A phenylalanine sits at the base of the glycine-rich C-terminal tail of ThiS, a bacterial sulfur carrier protein, and offers a large nonpolar ring to any binder that approaches. Here that binder is a nanobody (VHH). All structures and outcomes below are computed, so they describe how good an interface is predicted to be, with no experiment behind them.

Target sequence: MKITVNGKSLEISANTTVQQLVEQLDLGHERIAVEHNRHILDPGDFATATIEEGDTLEIVRFVGGG

Starting nanobody: QLQLVESGGGLVQAGGSLRLSCTASGRTYLMGWFRQGPGKEREFVALINADGRSAYYADSVKGRFTISRDNAKNTLYLQMNSLKSEDTAVYYCAAFNRTDDIGNMEQYWGKGTRVTVSS

Predicted complex (target, then binder):
Amino acid sequence: MKITVNGKSLEISANTTVQQLVEQLDLGHERIAVEHNRHILDPGDFATATIEEGDTLEIVRFVGGG
Amino acid sequence: QLQLVESGGGLVQAGGSLRLSCTASGRTYLMGWFRQGPGKEREFVALINADGRSAYYADSVKGRFTISRDNAKNTLYLQMNSLKSEDTAVYYCAAFNRTDDIGNMEQYWGKGTRVTVSS
């Protein structure tokens, strides 16, 4: 299925969760925030938030601080 | 380079309120507030999406702090109510804009504004 991440098109497998996408992008060890379809997700929802065809995501990685 | 300038910090008694502002020199996508208390690491406070309709808060500030933005003025706000001594920190404005790389945003930080909550 085709989705948009940070303004760029990406093709991913059906039934992909936000957590799985974060891991596929090698961000699973980072402190991040995710906006899914104009809603900023609680990090506790990443594992259950299912991505659908045409979805938009914005992923931000926080750098700095400890 | 995008520049962010915070204002509104100061000394306030516990239980009091302050409103912080952050003016950006250009368009921003995601914006947020972070803070660093004495002897502590910088911590997340709140994040708001580009149109200002969705926000996420650290558990420690939920129900007391409200993030908002005025895109016509390129300004981010943090309304802080029911302040506690543990809220004492330097508060930093942050902005996050898209880059050419998937999974990475360019981030910009203000110099910070100091908030001191006295008992």
């Amino acid at each position: 299925m085709k989705i948009t991440v940070n303004g760029k098109s990406l093709e991913i497998s059906a039934n992909t969760t936000v957590q799985q996408l974060v891991e596929q992008l090698d961000l699973g060890h980072e402190r991040i925030a995710v906006e899914h379809n104009r809603h900023i997700l609680d990090p506790g929802d990443f594992a259950t938030a299912t991505i659908e065809e045409g979805d938009t995501l914005e992923i931000v990685r926080f750098v700095g601080g400890g | 380079q995008l520049q962010l300038v915070e204002s509104g910090g100061g000394l306030v008694q516990a239980g009091g309120s302050l409103r912080l502002s952050c003016t950006a020199s250009g368009r921003t996508y995601l914006m947020g507030w972070f803070r660093q208390g004495p002897g502590k690491e910088r911590e997340f406070v709140a994040l708001i999406n580009a149109d200002g309709r969705s926000a996420y808060y650290a558990d420690s500030v939920k129900g007391r702090f409200t993030i908002s933005r005025d895109n016509a003025k390129n300004t981010l706000y943090l309304q802080m109510n029911s302040l506690k001594s543990e809220d004492t920190a330097v508060y930093y404005c942050a902005a996050f804009n898209r880059t050419d790389d998937i999974g990475n945003m360019e981030q910009y930080w203000g110099k910070g504004t100091r908030v001191t909550v006295s008992s």

Numbering runs sequentially along each chain and follows no antibody scheme. At the start, the target's Phe62 meets the binder's Phe34, Phe44 and Phe96, while the binder's three recognition loops, CDR1 to CDR3, spread over nearby strands and loops. Each variant is made from the working design, the best so far, and compared with it.

## Variant 1: G103T

What happens when G103T gives a CDR3 glycine a side chain?

The modelled interaction gets stronger. Gly103 only grazes the target's Asn6 and Leu27, whereas threonine rests against target Leu25. Its methyl group suits that nonpolar neighbour, and replacing glycine may also steady the loop. This variant becomes the working design.

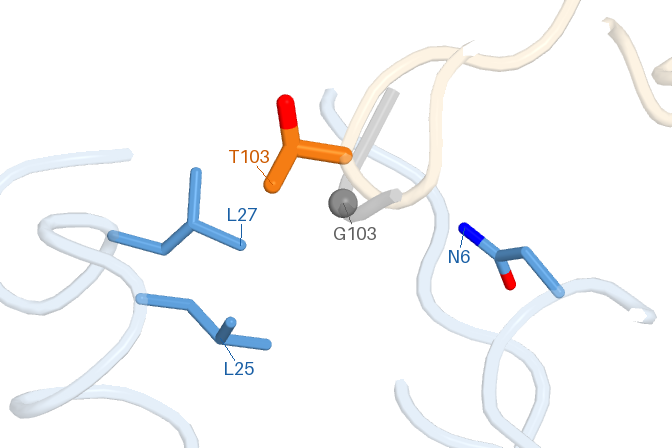
G103T is shown near target Asn6, Leu25 and Leu27, with the old side chain gray, the new one orange and target residues blue. The close-ups each come from a single predicted structure, whose polar contacts are dashed; the description keeps to bonds found in a majority of the models.

## Variant 2: L47Y

How does L47Y, just before CDR2, affect the interface?

It brings a predicted loss. Leucine lies against the target's Ile40, while tyrosine trades that contact for target Ala33 and Phe62. The binder's Phe44 also loses touch with Phe62, which suggests that the new ring displaces an existing partner. Leu47 stays.

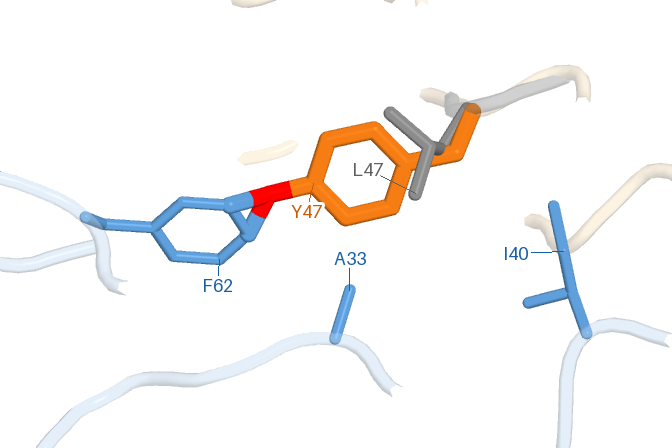
L47Y is shown with target Ala33, Ile40 and Phe62.

## Variant 3: Y56W

What does a larger ring do just after CDR2, as in Y56W?

Predicted binding is essentially unchanged. Tryptophan keeps tyrosine's contacts with target Ile40, Asp42 and Pro43 and also reaches Ala33 and Phe62. Touching more of the target brings no evident benefit here, and Tyr56 is retained.

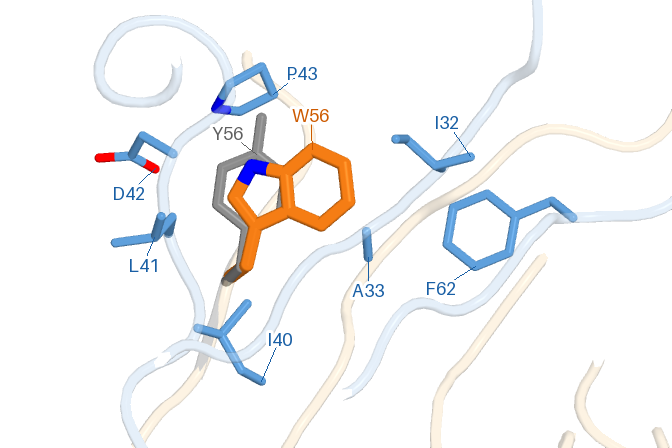
Y56W appears among target residues including Ala33, Ile40, Asp42, Pro43 and Phe62.

## Variant 4: F96I

What follows when F96I replaces a ring at the start of CDR3 with a branched side chain?

The modelled interaction weakens. Phenylalanine spans the target's Val60 and Phe62, but isoleucine reaches only Val60. Nearby contacts rearrange too, and binder Tyr29 loses its hydrogen bond to target Glu58. Both side chains are hydrophobic, so the ring's shape and reach probably matter. The working design keeps Phe96.

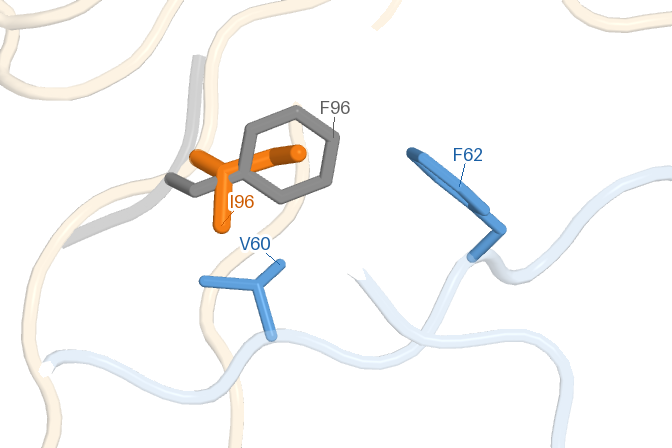
F96I is drawn beside target Val60 and Phe62.

## Variant 5: I102T

How does the design respond to I102T, a smaller, more polar residue in CDR3?

The prediction holds steady. Ile102 nestles against target Val5, Lys8 and Leu10 and makes a backbone hydrogen bond to Asn6, whereas threonine merely brushes Asn6. The contacts do not explain why giving these up costs so little. Ile102 remains.

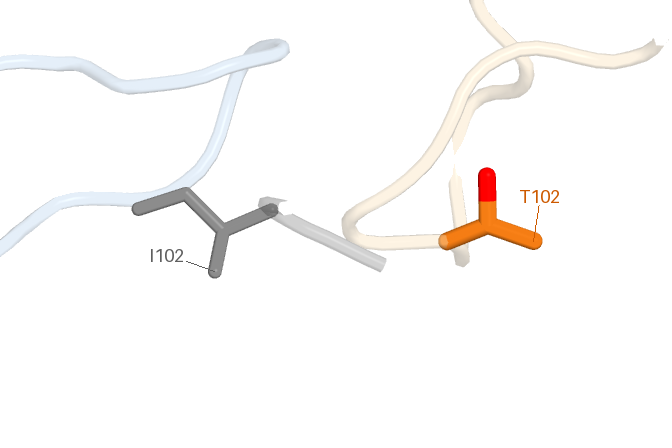
I102T is shown with the old binder laid onto the new pose and no target residue close enough to draw.

## Variant 6: S54N

What comes of S54N, which swaps a hydroxyl for an amide in CDR2?

The result is a predicted loss. Serine touches the target's His39 and hydrogen bonds to the backbone of Ile40. Asparagine does the same and adds a hydrogen bond to His39, so the contacts alone do not account for the decline. The substitution is dropped.

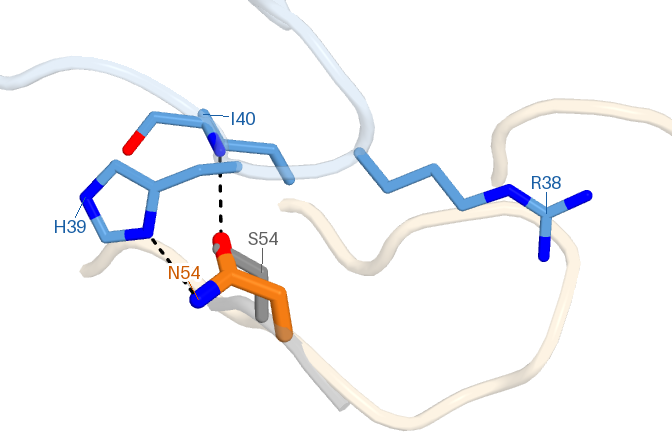
S54N is shown against target Arg38, His39 and Ile40.

## Variant 7: F96Y

What is the effect of adding a hydroxyl to the CDR3 ring with F96Y?

The modelled interaction strengthens. Tyrosine covers target Val60 and Phe62 just as phenylalanine does. Elsewhere, binder Leu30 reaches target Glu58 and binder Leu47 reaches Phe62, while binder Gln107 loses its hydrogen bond to the backbone of target Arg61. The hydroxyl makes no hydrogen bond to the target, so the benefit may come from the surrounding residues settling differently. Tyr96 enters the working design.

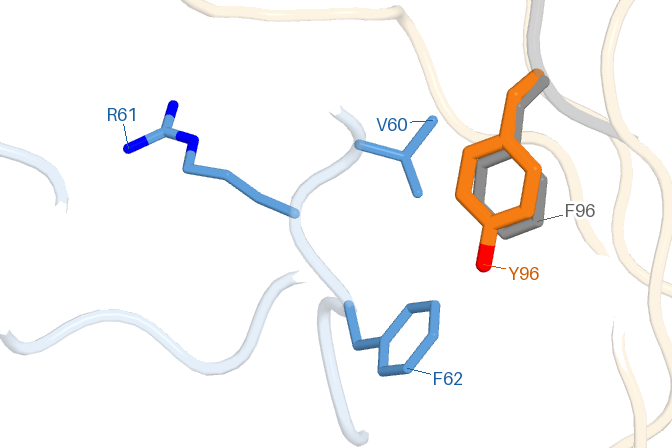
F96Y is shown with target Val60, Arg61 and Phe62.

## Variant 8: S54D

How does S54D, a negative charge in CDR2, fare?

It makes no appreciable difference to predicted binding. Aspartate preserves the contact with target His39 and the hydrogen bond to the Ile40 backbone, although binder Leu47 slips away from target Phe62. Aspartate is about as large as asparagine, so size alone is unlikely to explain the S54N result. Ser54 stays.

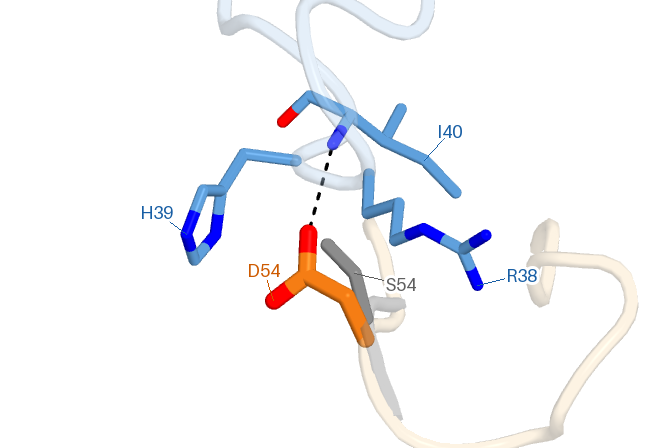
S54D appears beside target Arg38, His39 and Ile40.

## Variant 9: L30V

What happens when L30V shortens a side chain in CDR1?

The modelled interaction gets weaker. Leucine touches target Glu58 and Val60, while valine retains only Val60, and binder Leu47 also parts from target Ile40. The shorter side chain probably leaves the space over these strands underfilled. Valine is not carried forward.

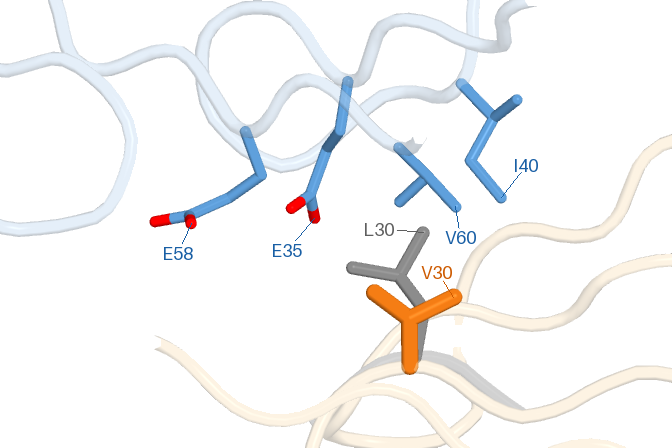
L30V is drawn with target Glu35, Ile40, Glu58 and Val60.

## Variant 10: L47I

What does L47I, which moves a branch point just before CDR2, do to the design?

The predicted outcome is neutral. Isoleucine still leans on target Ile40 and exchanges Phe62 for Ala33. Unlike tyrosine, it preserves an aliphatic contact with Ile40, which may be why it is tolerated. The working design keeps leucine.

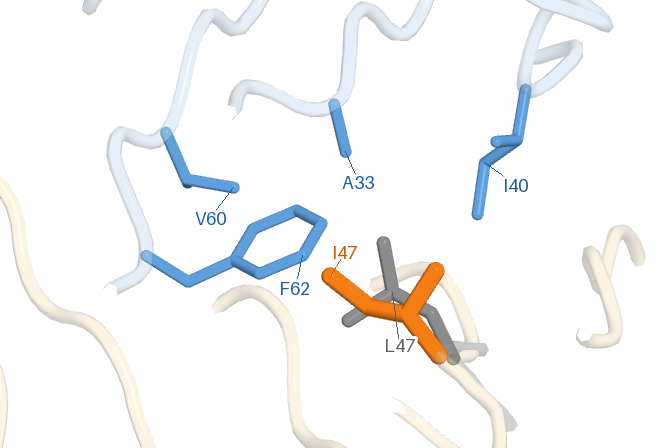
L47I is shown among target Ala33, Ile40, Val60 and Phe62.

## Variant 11: S54G

What results from removing a CDR2 side chain altogether with S54G?

A large predicted loss follows. Glycine gives up the contact with target His39 and the hydrogen bond to the Ile40 backbone, and only skims Ile40. That bond probably anchors CDR2 to the target strand, and glycine's flexibility may loosen the loop further. Serine is retained.

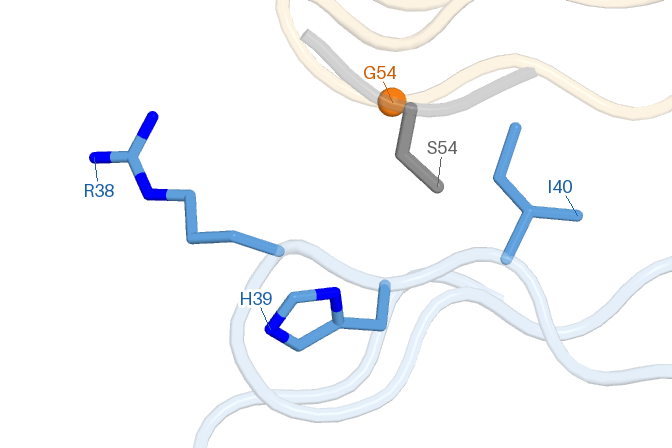
S54G is shown near target Arg38, His39 and Ile40.

## Variant 12: L30F and Y96F

How does the design fare when L30F puts a ring in CDR1 and Y96F restores the original ring in CDR3?

Together they give a predicted gain. Phe30 keeps leucine's contacts with target Glu58 and Val60 and extends to Glu35 and Ile40. Phe96 still covers Val60 and Phe62, while binder Met105 withdraws from target Asn6 and Glu58.

This sequence differs from variant 1, which it also outranks, only by L30F. That points to Phe30 as the source of the benefit, probably because its broad face fills the space across the strands. Both substitutions are carried forward.

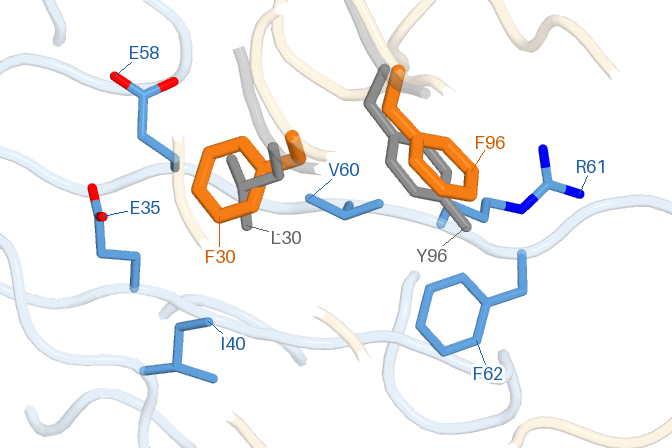
L30F and Y96F are shown with target Glu35, Ile40, Glu58, Val60, Arg61 and Phe62.

## Variant 13: S54Q

What does the longer amide of S54Q do in CDR2?

It weakens the modelled interaction. Glutamine keeps serine's hydrogen bond to the backbone of target Ile40 and adds contact with His39 and Ile40. However, binder Phe30 and Leu47 lose Ile40, and binder Asn49 loses its bond to the backbone of target Arg38. Glutamine seems to fit at its neighbours' expense, even though binder Gln107 regains its bond to the target's Arg61 backbone. Ser54 remains.

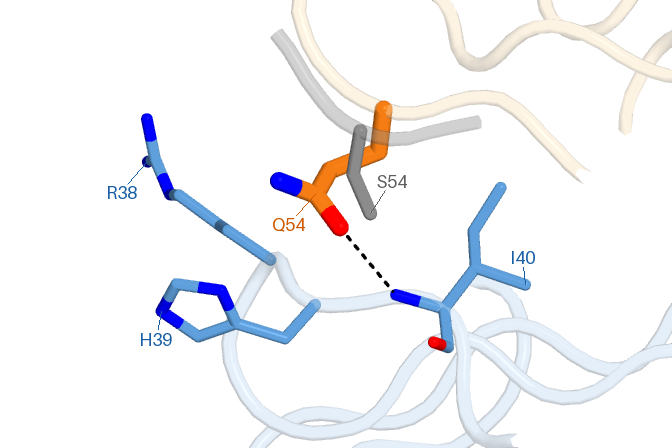
S54Q is drawn against target Arg38, His39 and Ile40.

## Variant 14: F96Y and Q107E

What happens when F96Y is paired with Q107E at the other end of CDR3?

Predicted binding stays level. Either ring at position 96 covers target Val60 and Phe62. Glu107 keeps glutamine's contact with target Val63 and the hydrogen bond to its backbone, and adds a bond to the backbone of Gly64, which binder Trp109 now touches.

Tyrosine's earlier advantage may depend on Leu30, or Q107E may offset it, and this variant cannot separate those possibilities. Neither substitution is adopted.

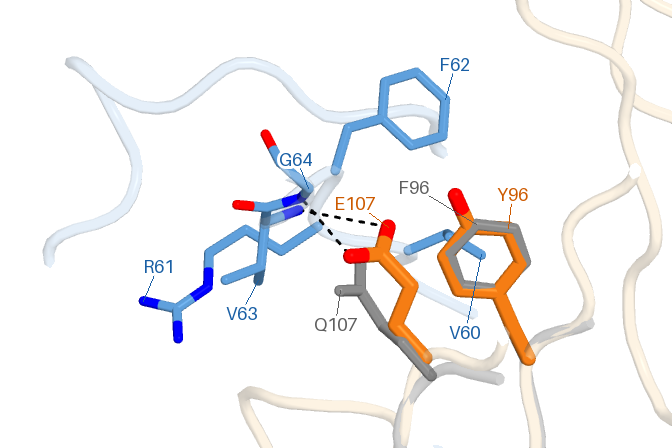
F96Y and Q107E appear along the target stretch from Val60 to Gly64.

## Variant 15: N49H

How does the interface respond when N49H replaces a CDR2 amide with an imidazole ring?

The modelled interaction gets much weaker. Asparagine hydrogen bonds to target Glu35 and the backbone of Arg38 while resting on Ile40. Histidine only touches Glu35. Binder Phe30 and Leu47 also lose contact with Ile40, and Ser54 loses its bond to that residue's backbone. Although histidine can form hydrogen bonds, its bulkier ring apparently cannot reproduce the amide's geometry. Asn49 stays.

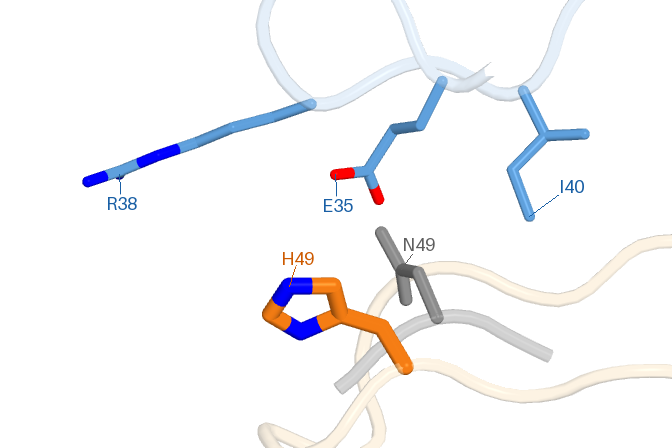
N49H is shown with target Glu35, Arg38 and Ile40.

## Variant 16: F30Y and Y56R

What comes of combining F30Y in CDR1 with Y56R just after CDR2?

The pair produces a large predicted loss. Tyr30 keeps phenylalanine's contacts and hydrogen bonds to target Glu35, while binder Asn49 loses its own bond to Glu35. Arg56 retains target Ile40 and Pro43 but loses Asp42, despite their opposite charges. Binder Leu47 also leaves Ile40, and Gln107 shifts its hydrogen bond from the backbone of target Val63 to that of Arg61.

The new hydroxyl may compete with Asn49, or arginine may be a poor replacement for a flat ring. Neither substitution is tested alone, and both are dropped.

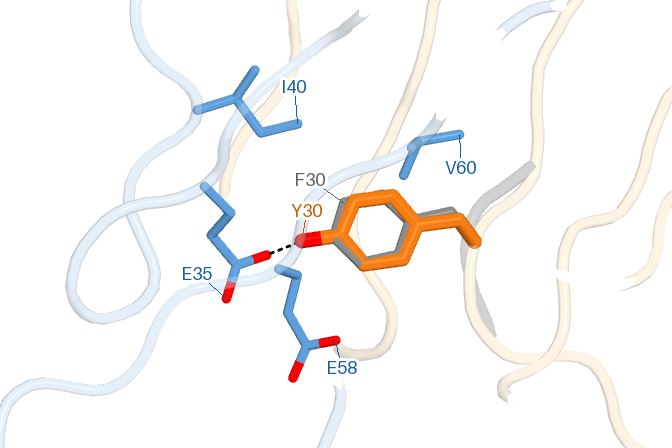
F30Y is drawn beside target Glu35, Ile40, Glu58 and Val60.

## Variant 17: F96T and T99S

What is the effect of shrinking two CDR3 residues with F96T and T99S?

The modelled interaction is weaker. Thr96 touches target Phe62 but no longer Val60. Thr99 only grazes target Lys8, whereas Ser99 hydrogen bonds through its backbone to Asn6. Other contacts appear, including binder Tyr29 with Val60, but binder Phe44 loses Phe62 and binder Arg98 loses target Asn6 and Gly7. Removal of the ring is a plausible cause, given F96I, although T99S may contribute. The working design is unchanged.

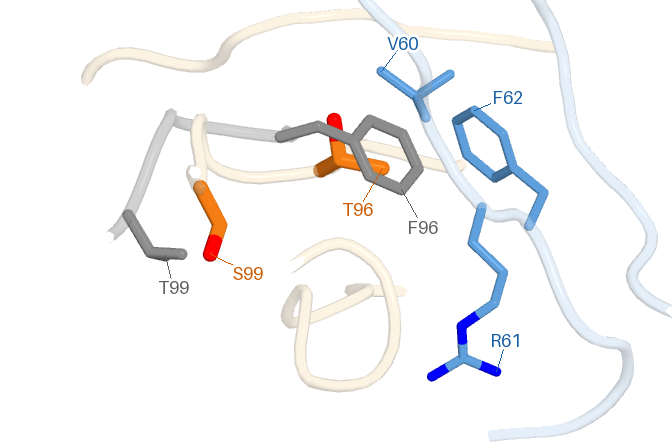
F96T and T99S are shown with target Val60, Arg61 and Phe62.

## What the predictions favor

The best design overall is variant 12. It differs from the start by L30F and G103T, and its modelled interaction is much stronger, with a confidently predicted interface.

Final nanobody: QLQLVESGGGLVQAGGSLRLSCTASGRTYFMGWFRQGPGKEREFVALINADGRSAYYADSVKGRFTISRDNAKNTLYLQMNSLKSEDTAVYYCAAFNRTDDITNMEQYWGKGTRVTVSS

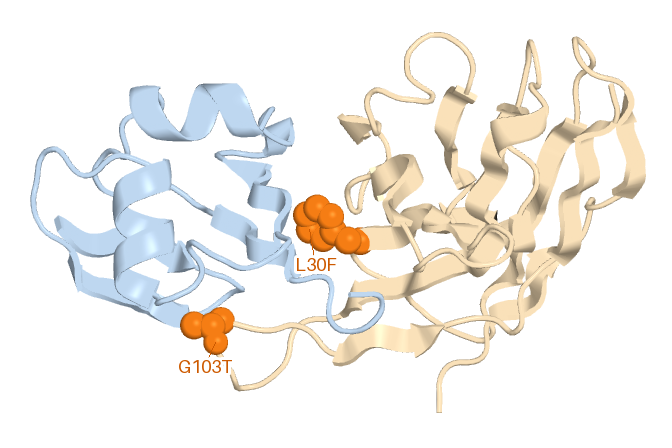
The whole final complex is shown with the target pale blue, the binder pale orange and the side chains that differ from the start as orange spheres.

The predictions favor a binder that covers the target's nonpolar Ile40, Val60 and Phe62. On the binder, that means phenylalanine at position 30, phenylalanine or tyrosine at 96, leucine or isoleucine at 47, and tyrosine or tryptophan at 56. Threonine is favored over glycine at 103, beside target Leu25 and Leu27, while position 102 accepts either isoleucine or threonine.

Next to this patch, the predictions favor precisely placed polar groups. Binder Asn49 links target Glu35 to the Arg38 backbone, and serine or aspartate at binder position 54 bonds to the Ile40 backbone.

They disfavor valine at 30, tyrosine at 47, histidine at 49, glycine or an amide at 54, loss of the ring at 96, and F30Y combined with Y56R. An added contact or hydrogen bond does not by itself bring a predicted gain, especially when neighbouring binder residues lose their hold on the target's Ile40.